Biochemist: The chemical problem here is a surface that mixes aromatic rings and exposed backbone with charged side chains, which must give up water when covered. The target is a KTSC domain-containing protein from Acidobacteriota, and the binder is an antibody Fv, numbered sequentially along each chain.

Target: MQRIPIPSKEITQVGYQERSETLEIKFEPGGVYHFFNVPADVFDGLMNAASKEGYYQSKIGRRFPCSRVG

Starting Fv: VH: EVQLVQSGAEVKKPGESLKISCKGSGYTFASSTIGWVRQMPGKGLEWMGDIVAYDDEIYYSEKFKVQVTISADKSISTAYLQWSSLKASDTAMYYCARLDFMKSFALAYWGQGTLVTVSS VL: DIVMTQTPLSLSVTPGQPASISCRSSQSVTNRGGTSRLHWYLQKPGQSPQLLIYEASRRNEGVPDRFSGSGSGTDFTLKISRVEAEDVGVYYCMQALADPFTFGQGTKVEIK

The predicted pose of the binder on its target:
């Protein structure tokens, strides 16, 4: 999955594959996670959020199943 | 260095109100989640709830939902736990903790605790 | 609420000997993606709790490698390969999969 660099402190790269509804997040420090069944509007919300870390904690991190991949 | 500094110990009577604080430093408070944990004397740990500072989303454990109010003031990097009417059964140590979203919301950083004593 | 059950509730250990603490949950705390939102804490006498292990098996920064965690689903174990005097305190497991987050009852570890 191709990741895009994010100008934020702890979430530093984000990738999204719409067909599979899979969101990939690289944390610094922390590692790389896949989040499953993530609708495109949630991904769009993350990309438009004033705080990526704030949006993640509110809308993603406790709402979608995930797997650590790196 | 991430630090959480809580307000000092309190001695109160039943029926009084109380607001205790948890001030964070060494991180961006506006993008954090702060939780509250109760430990009754000689007992284990109990999750009370948390607040996401980004949008003030609050989760309350059902046991505590009508007993306390959780809030935050981002301008001074401070989270609060408050009671409108204390009971003797509220006597406990209260910890704040910063949830680490990169560690599956583990409680990675803890305040020193605020001892609240409620007695006649 | 997910009930977390620790065994034993108390453990007295000769220094240098291993210790093992079990944590069982009333329902799975491993999400469908395979991540276990199961964390371990140590509360030393007179101190705040501190994070030891997160996601069942990952050591927090600064935690000695004599601590290890394992398990998935509903059954988890914390092991201390050689107990030291500084390891005395109460150990708690916690699940962060479902609201409300819940702790086990704690396991008191003492040196005999």

Structural biologist: Every structure and effect on binding that I describe comes from a prediction model, with no laboratory measurement behind it. Each mutant is compared with the template, meaning the best design so far.

Biochemist: Heavy-chain Phe101 lies against target Glu10, Phe27, Glu53, Tyr56 and Gln57, and heavy-chain Met102 against target Glu10, Phe27 and Pro29. Does Phe101Trp with Met102Asn improve binding?

Structural biologist: No, predicted binding declines. The tryptophan adds target Ile11, while the asparagine keeps target Phe27, loses Glu10 and hydrogen-bonds to the Pro29 backbone. The larger ring may crowd the site, or the shorter polar residue may cover too little; this pair cannot tell us which.

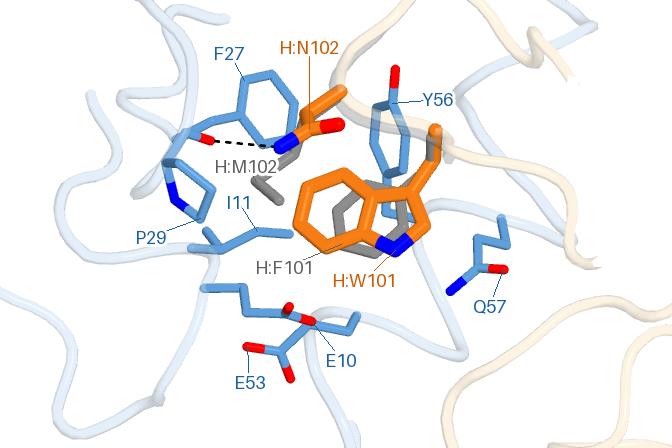
Heavy-chain Phe101Trp and Met102Asn, with old side chains gray, new ones orange, and target residues including Glu10, Phe27 and Pro29 blue. Each close-up shows one of several predicted models, with close polar atoms joined by dashes; the description keeps to bonds found in a majority of the models.

Biochemist: Light-chain Asn31 and Thr35 both hydrogen-bond to the backbone of target Cys66, and the asparagine also rests on target Pro65. Rate Asn31Asp with Thr35Leu as positive, negative or null for affinity.

Structural biologist: Positive, by prediction, so this becomes the template. The aspartate preserves the asparagine's contacts, while the leucine packs against target Tyr33 and Cys66. That hydrophobic cover plausibly helps, though the two substitutions are not separated here.

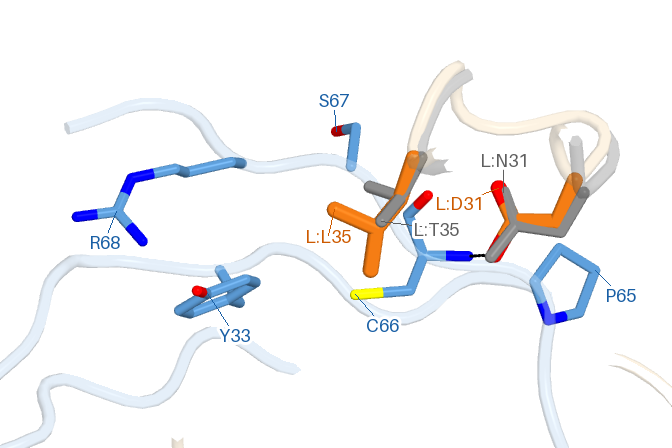
Light-chain Asn31Asp and Thr35Leu beside target Tyr33, Pro65 and Cys66.

Biochemist: Heavy-chain Phe101Tyr adds a hydroxyl to the ring lying among target Glu10, Phe27 and Tyr56. How does that affect the bound state?

Structural biologist: Its modelled stability is about the same, and the template stays. Tyrosine keeps the packing and hydrogen-bonds to target Glu10, which may only repay the hydroxyl's lost bonds to water.

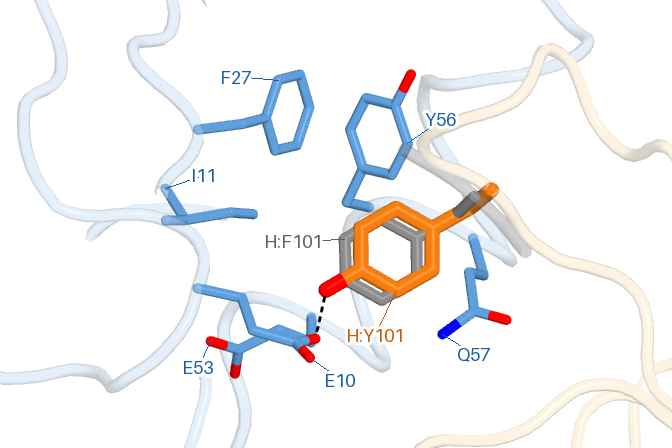
Heavy-chain Phe101Tyr among target Glu10, Phe27 and Tyr56.

Biochemist: Take heavy-chain Tyr59Glu and Phe101Asn with light-chain Asp31Ile and Gly34Ile. On the target, the tyrosine contacts Arg62 and Arg63, the phenylalanine covers the Phe27 patch, the aspartate bonds to Cys66, and the glycine grazes Cys66. Would dropping this mutant mean missing a better binder?

Structural biologist: No, drop it; predicted binding falls sharply. The glutamate forms a salt bridge with target Arg63, but the asparagine reaches only target Tyr56. Light-chain Ile31 loses the backbone hydrogen bond, and Ile34 on that chain hardly meets the target. Lost aromatic packing is a likely contributor, though any of the four could share the blame.

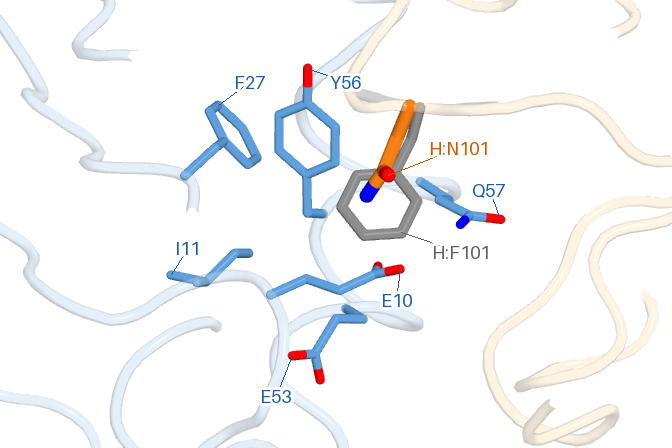
Heavy-chain Phe101Asn with target Phe27, Tyr56 and Gln57.

Biochemist: Heavy-chain Val52 sits against target Gln57 and Ser58. Does Val52Ala bind better than the template?

Structural biologist: No, computed binding is weaker. Alanine makes no lasting contact, presumably because it is too short to reach the target helix.

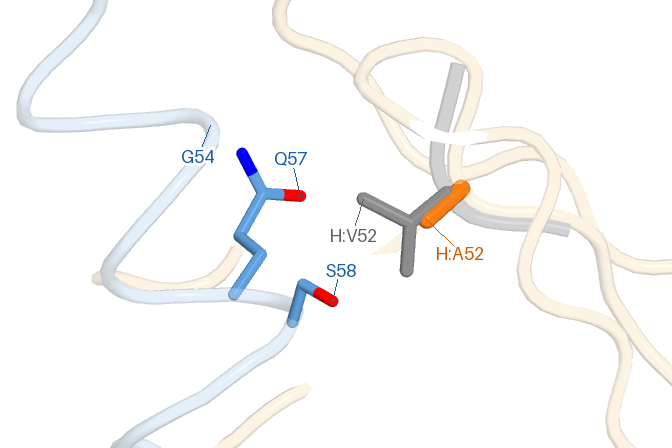
Heavy-chain Val52Ala opposite target Gln57 and Ser58.

Biochemist: Heavy-chain Ser32 only brushes target Gln57. Is Ser32Trp positive, negative or null?

Structural biologist: Null is the prediction, so serine stays. The indole reaches target Glu10, while heavy-chain Phe105 loses contact with target Gln57. The gain and loss may cancel, or both may be minor.

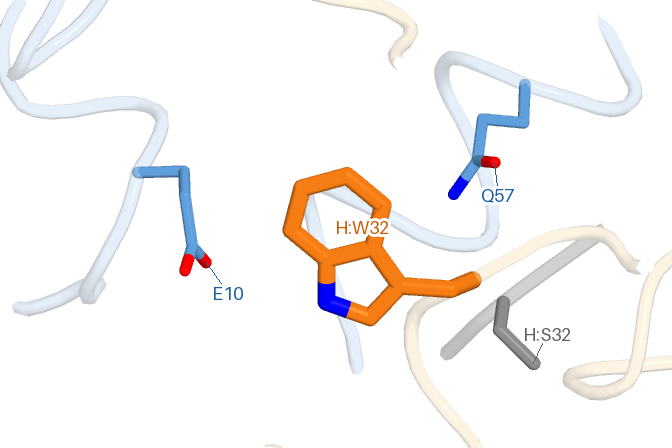
Heavy-chain Ser32Trp near target Glu10 and Gln57.

Biochemist: Heavy-chain Glu57 forms a salt bridge with target Arg63. What does Glu57Leu do to the bound state?

Structural biologist: It is predicted to stabilise it, and leucine joins the template. It only skims target Ser58 and Arg63, and heavy-chain Tyr59 loses its hydrogen bond to that arginine. The contacts don't explain the gain; perhaps desolvating the glutamate costs more than its salt bridge returns.

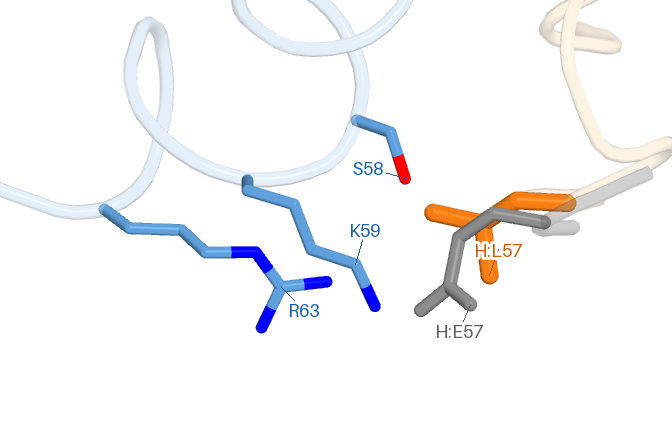
Heavy-chain Glu57Leu beside target Ser58, Lys59 and Arg63.

Biochemist: Heavy-chain Ser31 hydrogen-bonds through its backbone to target Gln57. Would I miss a better binder by leaving out Ser31Asn?

Structural biologist: No, expected binding is about the same, so it is not adopted. Asparagine keeps that bond, adds one to target Ser51 and touches target Glu53. Water may serve these polar groups equally well.

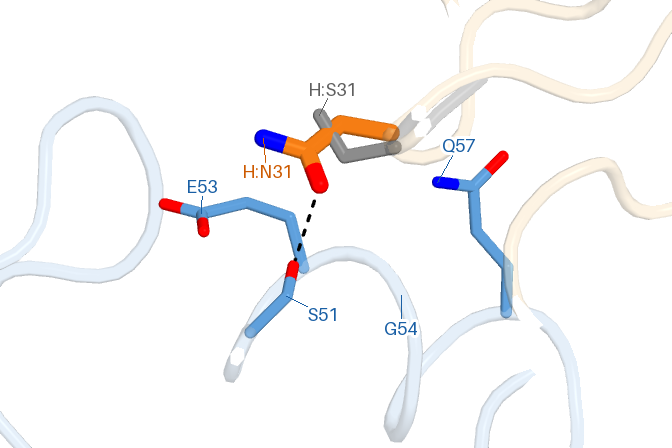
Heavy-chain Ser31Asn with target Ser51, Glu53 and Gln57.

Biochemist: Back to heavy-chain Ser32 and its glancing contact with target Gln57. Does Ser32Lys improve binding?

Structural biologist: No, it declines in the model. Lysine forms a salt bridge with target Glu10, but heavy-chain Phe105 comes away from target Tyr56. Since tryptophan is tolerated here, I suspect the cost of accommodating a charge more than bulk.

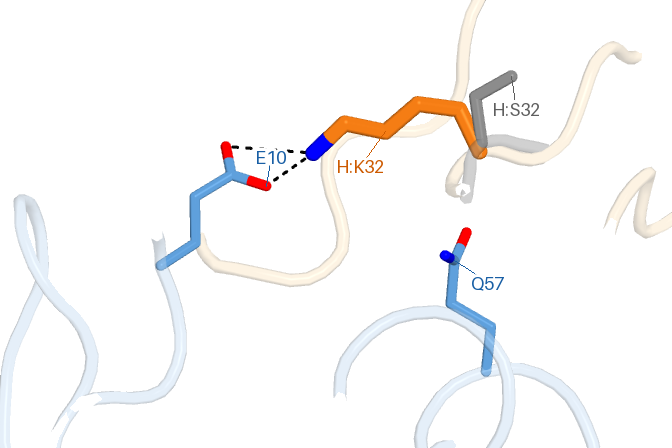
Heavy-chain Ser32Lys near target Glu10 and Gln57.

Biochemist: Light-chain Phe101 rests on target Arg62. How do you rate Phe101Trp on this chain?

Structural biologist: Positive for predicted affinity, and it is carried forward. Tryptophan meets the same arginine, although light-chain Asp99 loses its salt bridge there and light-chain Asp31 stops packing against target Cys66. The broader, electron-rich indole may be a better partner for the guanidinium group.

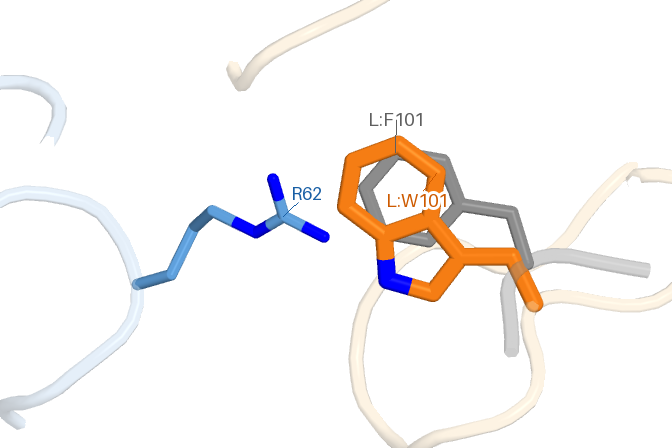
Light-chain Phe101Trp beside target Arg62.

Biochemist: Heavy-chain Phe105 spans target Tyr56, Gln57, Gly61 and Arg62. How would you characterise the bound state with Phe105Ile?

Structural biologist: Strongly destabilised, according to the prediction. Isoleucine retains only target Arg62, and heavy-chain Phe101 shifts toward target Gly61, leaving target Glu10, Phe27 and Glu53. The flat ring seems both to cover the target and to hold its neighbour in place.

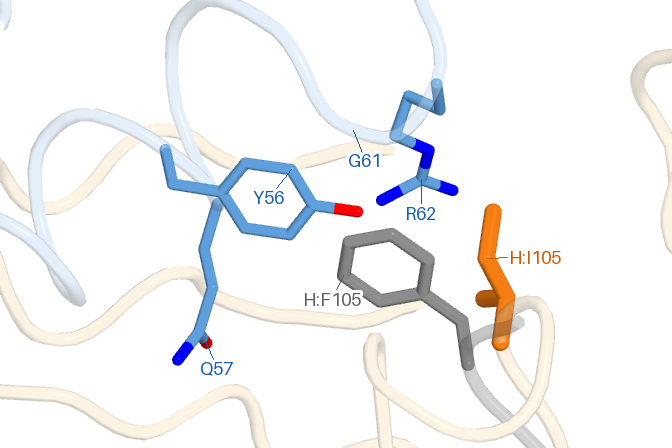
Heavy-chain Phe105Ile with target Tyr56, Gln57, Gly61 and Arg62.

Biochemist: Heavy-chain Met102 contacts target Glu10, Phe27 and Pro29. If I drop Met102Phe from the panel, do I lose a better binder?

Structural biologist: No, its computed binding is worse. The ring touches the same three residues, and heavy-chain Phe101 even gains target Ile11, so the contacts offer no explanation. A flexible chain may simply fit here more easily.

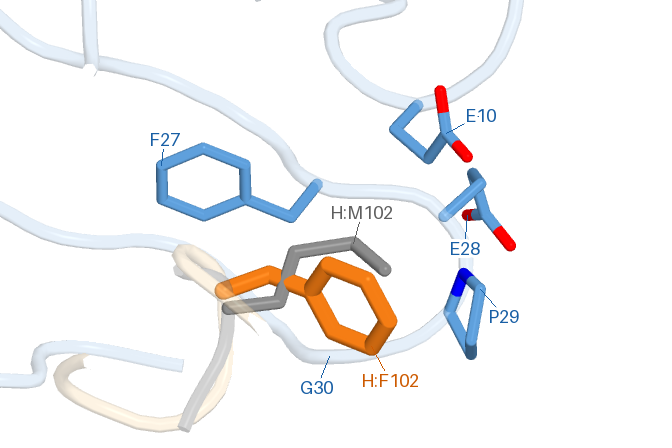
Heavy-chain Met102Phe beside target Glu10, Phe27 and Pro29.

Biochemist: Light-chain Leu35 covers target Tyr33 and Cys66 and shares a backbone-to-backbone hydrogen bond with the latter. Is binding improved by Leu35Ala?

Structural biologist: No, it is predicted to weaken. Alanine keeps both interactions with target Cys66 but loses target Tyr33, suggesting that reaching this ring matters.

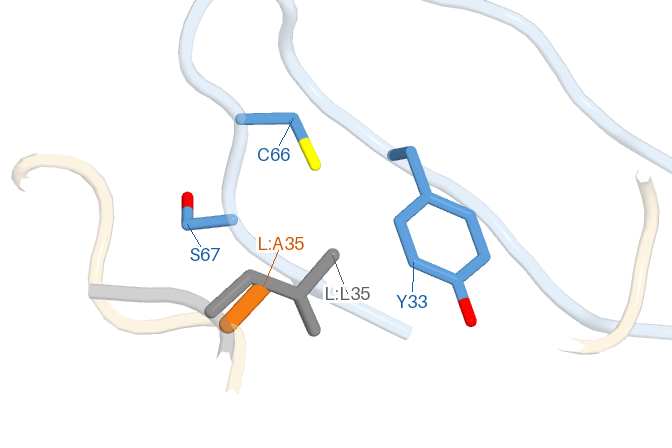
Light-chain Leu35Ala with target Tyr33 and Cys66.

Biochemist: And Leu35Val, at that same light-chain contact with target Tyr33 and Cys66: positive, negative or null?

Structural biologist: Negative in the model. Valine touches target Cys66 and Ser67 but loses the backbone bond, and neither it nor light-chain Glu55 packs against target Tyr33. Greasiness alone seems insufficient without leucine's reach and shape.

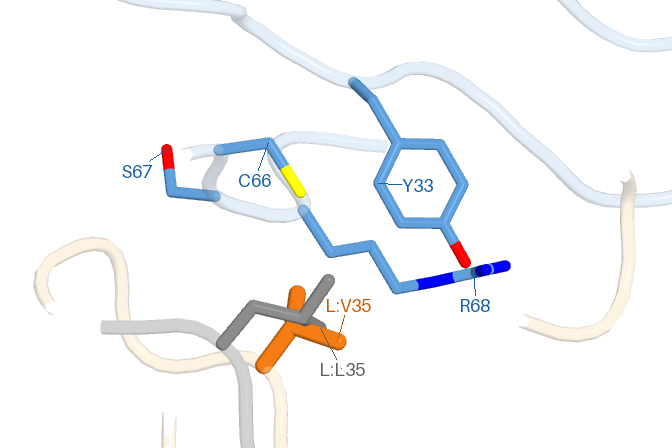
Light-chain Leu35Val with target Tyr33, Cys66 and Ser67.

Biochemist: Consider heavy-chain Val52Ile, Met102Lys and Ala106Gly with light-chain Arg58Tyr. On the target, the valine meets Gln57 and Ser58, the methionine meets Glu10, Phe27 and Pro29, the alanine has no steady partner, and the arginine lies against Arg68. What happens to the bound state?

Structural biologist: The model has it stabilised, and all four enter the template. Isoleucine keeps the valine's contacts, and glycine makes none. Lysine lies along target Phe27 and Glu10, forming a salt bridge with the latter, while heavy-chain Phe101 gains target Ile11. Tyrosine packs against target Arg68 without the like-charge repulsion. Better charge matching is a reasonable inference, but no single substitution can take the credit.

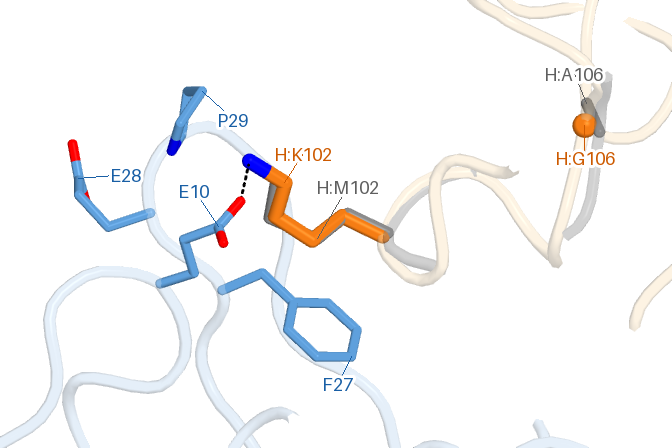
Heavy-chain Met102Lys and Ala106Gly with target Glu10, Phe27 and Pro29.

Biochemist: Light-chain Leu35 contacts target Tyr33 and Cys66, while light-chain Glu55 hydrogen-bonds to that tyrosine and pairs with target Arg68. Would skipping Leu35Phe with Glu55Arg cost me a better binder?

Structural biologist: No, predicted binding is far worse. Phenylalanine finds no stable contact. Arginine keeps target Tyr33 but puts a positive charge beside target Arg68, which also loses its contact with light-chain Tyr58. Poor ring fit and charge repulsion could both contribute.

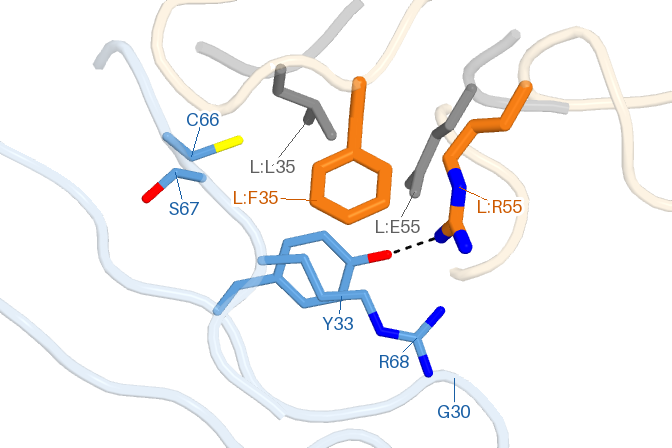
Light-chain Leu35Phe and Glu55Arg with target Tyr33, Cys66 and Arg68.

Biochemist: Heavy-chain Ser31 still has its backbone bond to target Gln57. Does Ser31Lys improve on the template?

Structural biologist: No, modelled binding is on a par, so serine stays. Lysine keeps the bond and adds a salt bridge to target Glu53. As with asparagine, the extra polar contact may merely replace interactions with water.

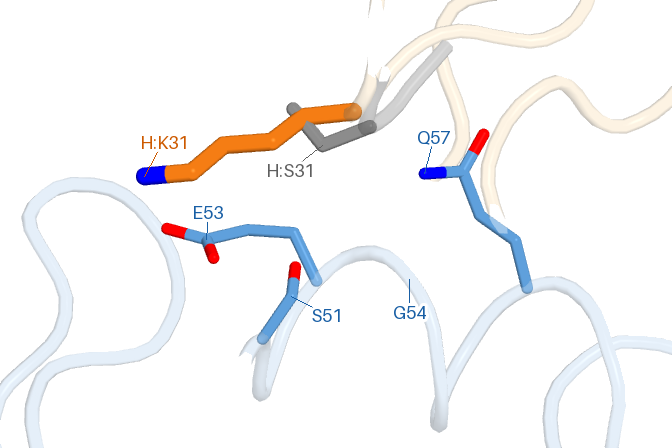
Heavy-chain Ser31Lys near target Glu53 and Gln57.

Biochemist: Which design comes out best overall?

Structural biologist: The one carrying heavy-chain Val52Ile, Glu57Leu, Met102Lys and Ala106Gly with light-chain Asn31Asp, Thr35Leu, Arg58Tyr and Phe101Trp. It is predicted to bind far better than the starting Fv, and its interface is modelled with confidence.

Final Fv: VH: EVQLVQSGAEVKKPGESLKISCKGSGYTFASSTIGWVRQMPGKGLEWMGDIIAYDDLIYYSEKFKVQVTISADKSISTAYLQWSSLKASDTAMYYCARLDFKKSFGLAYWGQGTLVTVSS VL: DIVMTQTPLSLSVTPGQPASISCRSSQSVTDRGGLSRLHWYLQKPGQSPQLLIYEASYRNEGVPDRFSGSGSGTDFTLKISRVEAEDVGVYYCMQALADPWTFGQGTKVEIK

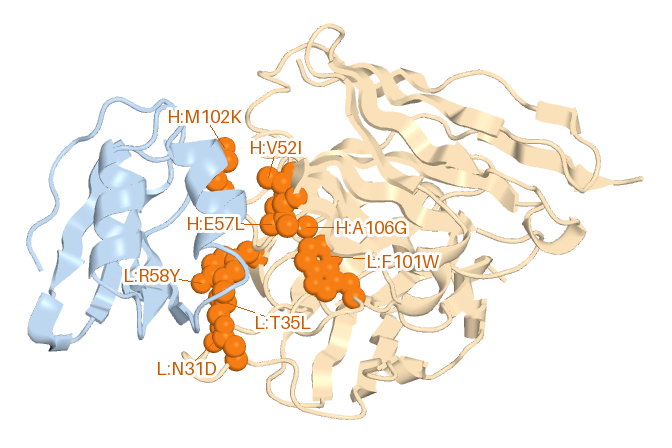
The whole final complex, with the target pale blue, the binder pale orange and side chains that differ from the start as orange spheres.

Biochemist: So what does this target want from a binder?

Structural biologist: The predictions favour aromatic rings at heavy-chain 101 and 105, covering the target from Phe27 across to Arg62, and tryptophan at light-chain 101 against that arginine. They favour valine or isoleucine at heavy-chain 52 against the helix, leucine over glutamate at heavy-chain 57, and leucine at light-chain 35 to reach target Tyr33. With support only from combined substitutions, they also favour lysine at heavy-chain 102 beside target Glu10, a hydrogen-bonding residue at light-chain 31 for the target Cys66 backbone, and light-chain Glu55 and Tyr58 around target Arg68.

They argue against shrinking the packing residues, putting phenylalanine at heavy-chain 102 or lysine at heavy-chain 32, and probably against positive charge near target Arg68. An added hydrogen bond or salt bridge is not enough by itself to improve predicted binding, so preserve the fitted aromatic and aliphatic contacts first.